# Recognizing a surface of small residues on a virion structural protein

How does an antibody grip a surface with few large side chains? This site on a virion structural protein is rich in glycine, alanine, threonine and proline, which offer little bulk to bury and no charge to pair with.

Target sequence: MSLTYSEMIRGQLLTATPTSYYSAPTNASASIQAVTANNPTGAAVVVDLYKVPSGSAADGTTKIASRTVPAGTTVTLFDALNHKLQSGTALFAAGNGCGLNVSGVEYIPE

Starting antibody Fv: VH: QVQLVQSGAEVKKPGASVKVSCKAFGYTFTDDIIHWVRQAPGQGLEWVGWIYPEEPITRYAQKFQGRVTMTRDTSISTAYMELSRLRSDDTAVYYCARQYVIGPSGFSSWGQGTMVTVSS VL: DIQMTQSPSSVSASVGDRVTIACQASQYIDDYLNWYQQRPGKAPQLLIYKASSLESGVPSRFSGSGSGTDFTLTINSLQPEDFATYYCQQYFSASLTFGGGTKLEIK

Computed backbone of the complex, before any changes:
Amino acid sequence: MSLTYSEMIRGQLLTATPTSYYSAPTNASASIQAVTANNPTGAAVVVDLYKVPSGSAADGTTKIASRTVPAGTTVTLFDALNHKLQSGTALFAAGNGCGLNVSGVEYIPE
Amino acid sequence: QVQLVQSGAEVKKPGASVKVSCKAFGYTFTDDIIHWVRQAPGQGLEWVGWIYPEEPITRYAQKFQGRVTMTRDTSISTAYMELSRLRSDDTAVYYCARQYVIGPSGFSSWGQGTMVTVSS
Amino acid sequence: DIQMTQSPSSVSASVGDRVTIACQASQYIDDYLNWYQQRPGKAPQLLIYKASSLESGVPSRFSGSGSGTDFTLTINSLQPEDFATYYCQQYFSASLTFGGGTKLEIK
Repeated sequence: MSLTYSEMIRGQLLTATPTSYYSAPTNASASIQAVTANNPTGAAVVVDLYKVPSGSAADGTTKIASRTVPAGTTVTLFDALNHKLQSGTALFAAGNGCGLNVSGVEYIPE
Repeated sequence: QVQLVQSGAEVKKPGASVKVSCKAFGYTFTDDIIHWVRQAPGQGLEWVGWIYPEEPITRYAQKFQGRVTMTRDTSISTAYMELSRLRSDDTAVYYCARQYVIGPSGFSSWGQGTMVTVSS
Repeated sequence: DIQMTQSPSSVSASVGDRVTIACQASQYIDDYLNWYQQRPGKAPQLLIYKASSLESGVPSRFSGSGSGTDFTLTINSLQPEDFATYYCQQYFSASLTFGGGTKLEIK
């Protein structure tokens, strides 16, 4: 098994619609270590993050974090930290106008 | 019915401080942002800052940085704005206004305004 | 800070007229713009958010348009209660700014 540090989501501008921005690679699993959302706008925005297994949807059953990001601030999505993703599991996010950054580790067997 | 009710008019001397209150009704006080906006007599609107009562977190316009403090008391659903080292050009009506976190991005509800007069 | 310039500073019109008020941003603000109405002696009220979306309870004779730097508020079939000052406000930046206002006077 090998471990690689990963920029799982690299400076992503979010929209209002839950959209996939990362999937754990084939034959790999991943662990979320840091999640920040920055709101450069003048209005508060709720940022949502979803852990979506293959064949599932971004909805209330897959939402792992939701946090209000006040205007001009950066916050951590604490509830997403240490979540594990199996191969093919995706991260979806929404939060119109916010920038999202996610980093962690990928584990590759063999 | 959402309502923001502000404290009454104040007359202050230059160099003093004023603290204006804004009591919220009809919604969960900690859900949304409270902005403070002022309007000098015969003039336009000027943004002073906001408070997010849940945390709390504040942000102030650069012009007021160092002179304004925004606080709240969640037990009575009330936001406060304190402006120090008052000068005559601080004479204005001071409004509090609610901005939805989820919903329309504008200031959806406004208090009735508090006149602050600074004169020697 | 982003400067918001409104024109005209005042306008006189008759009941039933169509009135257009302009707002220009000093830099690109996408559609992050709100419009407010302020009747004499009253607090402002939100009319339009996100450039073109009507706030709940606002009559359909009000409409907003524009994106980028140039925005308009239109009042179709002006009513006596529309006598007020109108302000635009950008929220593209975390340092919020208002336009200088346009006073609408009914002839």

All structures and effects described here are computed, and none is confirmed by experiment. Numbering runs sequentially along each chain, without an antibody scheme.

Initially, the light chain and CDR-H3 meet the target's T41–A44 loop, while CDR-H2 covers its R67–T73 stretch. Each variant is made from, and compared with, the best design so far.

## Heavy-chain R59D

R59D appears detrimental to predicted binding. This CDR-H2 arginine hydrogen-bonds to the backbone of target G72, whereas the variant has no reliable pose. Aspartate is shorter and cannot donate such a bond, which may explain the loss.

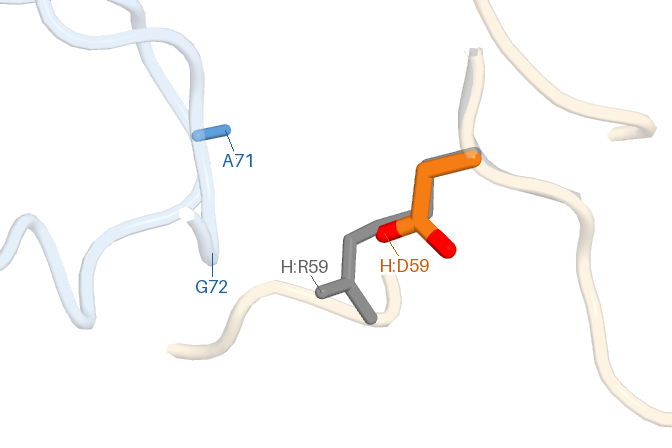
Heavy-chain R59D overlaid on the earlier pose, with the old side chain gray, the new one orange, and target A71 and G72 blue. Dashes in these pictures mark polar contacts in a single prediction; some don't hold up in repeat predictions, and the text doesn't count them.

## Heavy-chain Q99E

If Q99E is applied, binding is expected to go down. The CDR-H3 glutamine rests against target A43; the glutamate's placement is uncertain. Their shapes are similar, so the added charge seems poorly accommodated in this version of the loop.

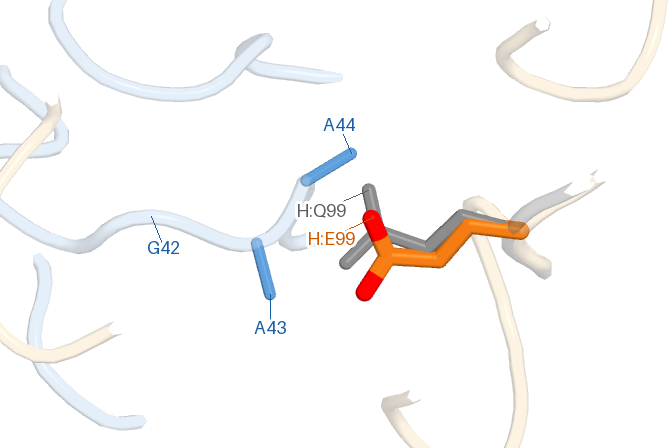
Heavy-chain Q99E overlaid on the earlier pose, beside target G42–A44.

## Light-chain A94D

What A94D does is reduce modelled binding. The CDR-L3 alanine grazes target P40–G42, A71 and G72. No dependable pose emerges for aspartate, which would probably find no charged partner among those residues.

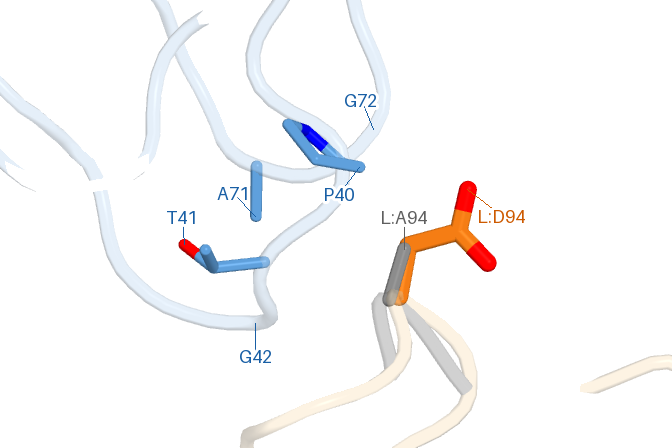
Light-chain A94D superimposed on the earlier pose, with target P40–G42, A71 and G72.

## Heavy-chain Q99D

Q99D appears to weaken predicted binding. Glutamine's contact with target A43 gives way to an uncertain arrangement. Aspartate plausibly repeats glutamate's charge problem, with less reach.

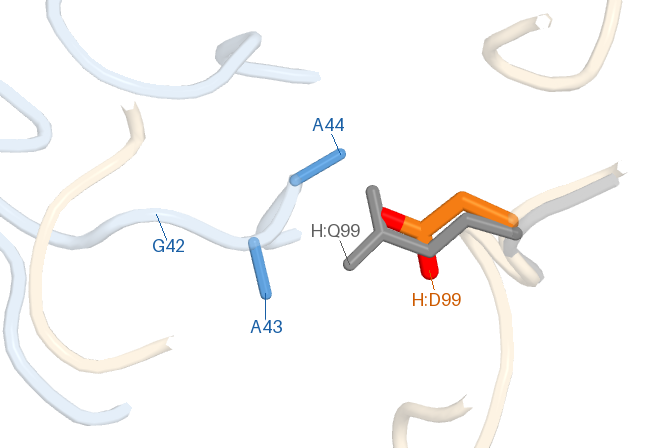
Heavy-chain Q99D overlaid on the earlier pose, beside target G42–A44.

## Heavy-chain V101Y/light-chain L96H

If V101Y/L96H is applied, computed binding goes down. Heavy-chain V101 lies against target A44 and T68, and light-chain L96 against target G42. Neither replacement can be placed confidently. Bulkier, more polar rings may fit these close contacts poorly, though either mutation could be responsible.

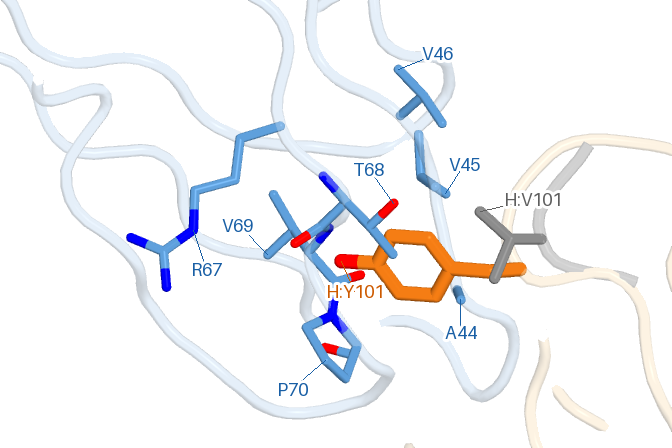
Heavy-chain V101Y superimposed on the earlier pose, with target A44–V46 and R67–P70.

## Heavy-chain V101L/light-chain Y91L

The predicted effect of V101L/Y91L is to reduce binding. Light-chain Y91 covers target G42 and A43 and shares a backbone hydrogen bond with G42, while the valine meets target A44 and T68. The new contacts are uncertain. Both leucines are hydrophobic, suggesting that shape also matters at one or both positions.

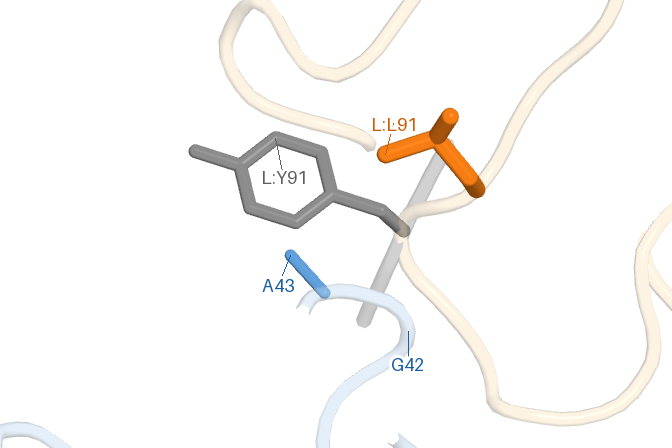
Light-chain Y91L beside target G42 and A43.

## Heavy-chain P104E/S108D

P104E/S108D appears highly beneficial to predicted binding, and both mutations are carried forward. Neither original CDR-H3 residue touches the target steadily; afterwards, E104 only brushes target N96 and D108 still has no lasting contact.

Elsewhere, heavy-chain Q99 gains a hydrogen bond to the target's A44 backbone, heavy-chain V101 gains contact with target V45, and heavy-chain I102 loosens from target V46. The loop may be settling differently, but neither mutation can be credited alone.

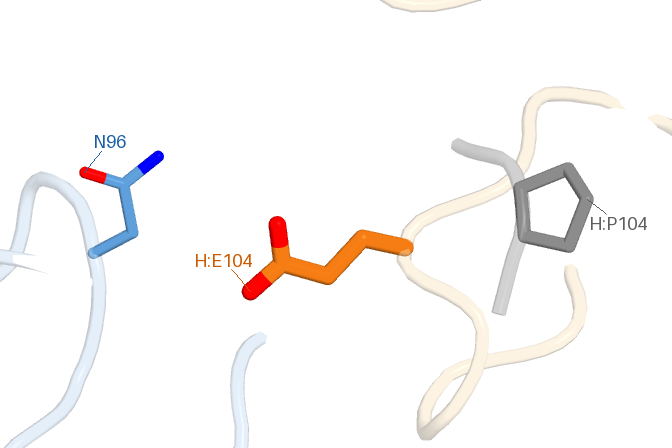
Heavy-chain P104E beside target N96.

## Heavy-chain Y52A/I57L

If Y52A/I57L is applied, binding is predicted to fall sharply. In CDR-H2, Y52 lies against target T68 and P70, while I57 skims target P70 and T73. The variant lacks a reliable pose. Aromatic rings pack well against proline, so removing the tyrosine is a plausible cause, although the leucine may contribute.

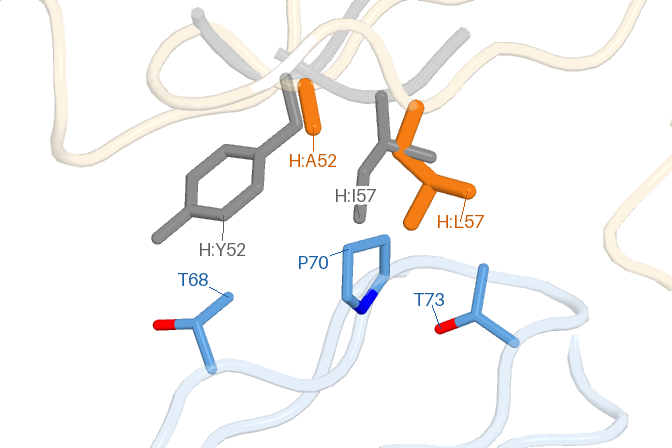
Heavy-chain Y52A/I57L overlaid on the earlier pose, with target T68, P70 and T73.

## Light-chain Y32A/S93P

What Y32A/S93P does is greatly reduce modelled binding. Y32 in CDR-L1 contacts target T41, and S93 in CDR-L3 pairs backbone to backbone with target G42. The replacements cannot be located confidently. Alanine removes packing surface, while proline restricts the backbone and removes its amide hydrogen; either could be costly.

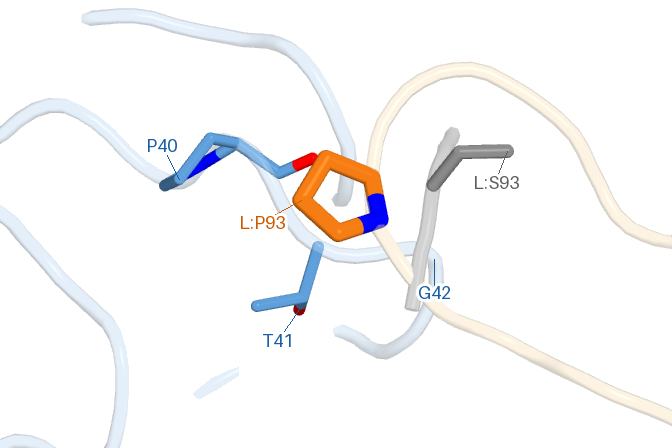
Light-chain S93P superimposed on the earlier pose, beside target P40–G42.

## Heavy-chain R59Y/light-chain Y91T

R59Y/Y91T appears severely detrimental to predicted binding. It removes both the arginine bonded to target G72 and the ring covering target G42 and A43, leaving no trustworthy pose. Tyrosine probably cannot mimic arginine's bonding geometry, and threonine offers less surface, but their effects cannot be separated.

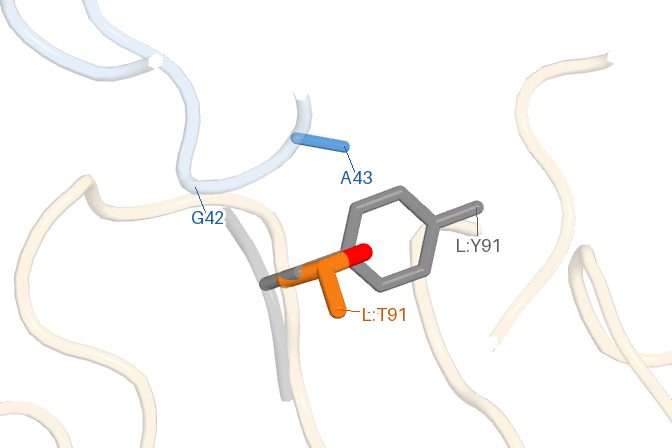
Light-chain Y91T overlaid on the earlier pose, beside target G42 and A43.

## Heavy-chain Q99E in the E104/D108 background

If Q99E is applied now, binding is expected to drop steeply. Glutamine here both touches target A43 and bonds to the target's A44 backbone; glutamate's contacts are unresolved. Losing the amide donor, or adding charge to a more acidic loop, may be responsible.

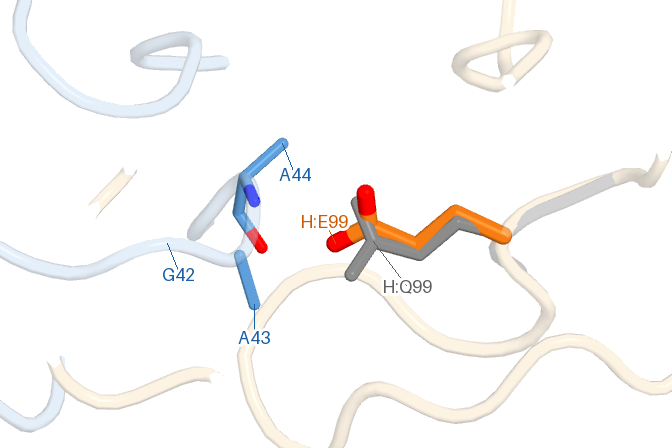
Heavy-chain Q99E superimposed on the earlier pose, with target G42–A44.

## Heavy-chain Q99N/light-chain Y91W

The computed effect of Q99N/Y91W is a large reduction in binding. The original residues together engage target G42–A44, and the variant has no dependable pose. Asparagine may fall short of that loop, or tryptophan may crowd it.

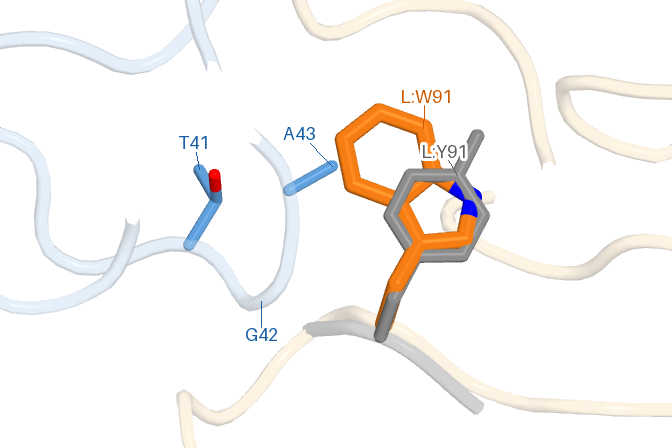
Light-chain Y91W beside target T41–A43.

## Heavy-chain Q99E/I102G

Q99E/I102G appears beneficial to predicted binding, and the pair is kept. E99 retains the contact with target A43 and a hydrogen bond to the target's A44 backbone. I102 only grazes target V46, and G102 makes no steady contact. Heavy-chain V101 loses its packing against target V45.

These contacts do not explain the gain. Since Q99E alone fares far worse in the same background, glycine may give the loop freedom to accommodate glutamate. I102G alone is untested, so glutamate may be either helpful or merely tolerated.

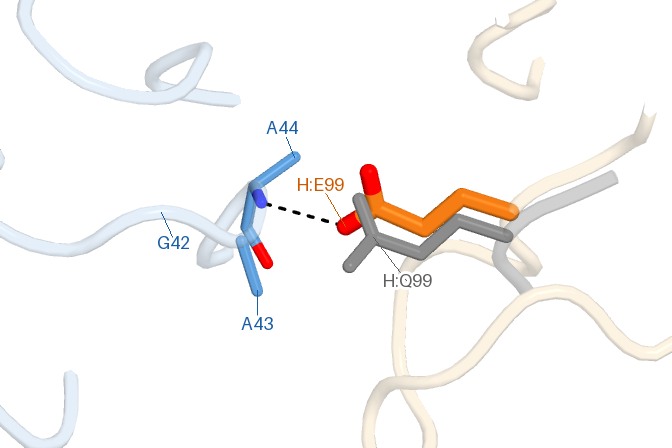
Heavy-chain Q99E beside target G42–A44.

## Light-chain Y32R

If Y32R is applied, modelled binding goes up, and the mutation is retained. Arginine lies against target T41 as tyrosine does, so that contact needs no ring. Heavy-chain G102 gains a backbone-to-backbone hydrogen bond with target A44, and heavy-chain E104 a hydrogen bond to target N96. The benefit may be indirect, with the positive charge steadying the acidic CDR-H3.

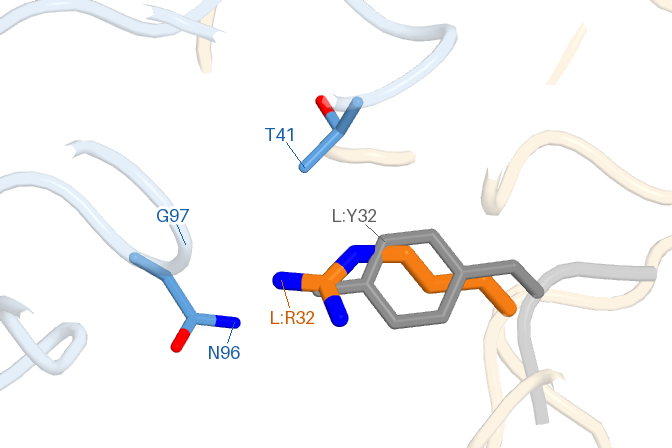
Light-chain Y32R with target T41, N96 and G97.

## Heavy-chain P56G/light-chain Y91F

What P56G/Y91F does is boost predicted binding, and both mutations are kept. Neither residue at heavy-chain 56 contacts the target steadily. Light-chain F91 preserves the packing against target G42 and A43 and the backbone bond to G42, so the hydroxyl seems dispensable. The unchanged contacts leave the gain unexplained, and either mutation could supply it.

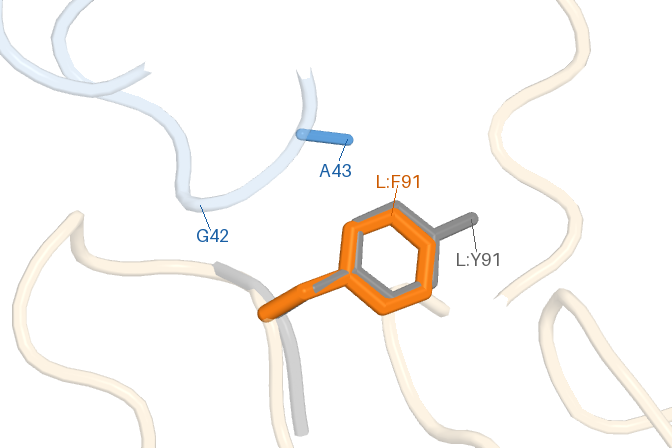
Light-chain Y91F beside target G42 and A43.

## The resulting design

The best design overall combines heavy-chain P56G/Q99E/I102G/P104E/S108D with light-chain Y32R/Y91F. Its interface is modelled confidently, and it is predicted to bind far better than the start.

Final sequence: VH: QVQLVQSGAEVKKPGASVKVSCKAFGYTFTDDIIHWVRQAPGQGLEWVGWIYPEEGITRYAQKFQGRVTMTRDTSISTAYMELSRLRSDDTAVYYCAREYVGGESGFDSWGQGTMVTVSS VL: DIQMTQSPSSVSASVGDRVTIACQASQYIDDRLNWYQQRPGKAPQLLIYKASSLESGVPSRFSGSGSGTDFTLTINSLQPEDFATYYCQQFFSASLTFGGGTKLEIK

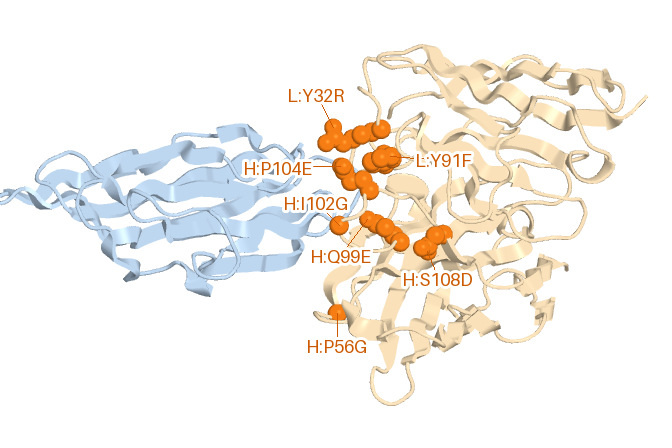
The final complex, with the target pale blue, the binder pale orange and side chains that differ from the start as orange spheres.

## What this target wants

Along the target's T41–A44 loop, the predictions favor close packing combined with hydrogen bonds to the backbone. The light chain supplies arginine at 32, a phenyl ring at 91, an available backbone at 93 and leucine at 96. The heavy chain supplies aliphatic I33 and V101, glycine at 102, and glutamate at 99, which is favored only alongside that glycine. Heavy-chain E104, introduced with D108, reaches target N96.

Along target R67–T73, the favored design keeps heavy-chain W50, Y52 and I57 around target P70, a salt bridge from heavy-chain E55 to target R67, and heavy-chain R59 as a donor to target G72. Small light-chain A94 fits against target A71.

The predictions disfavor aspartate at heavy-chain 59 or 99 and light-chain 94. Paired mutations also caution, less conclusively, against removing the ring at heavy-chain 52, enlarging heavy-chain 101, placing proline at light-chain 93, or departing from a single aromatic ring at light-chain 91.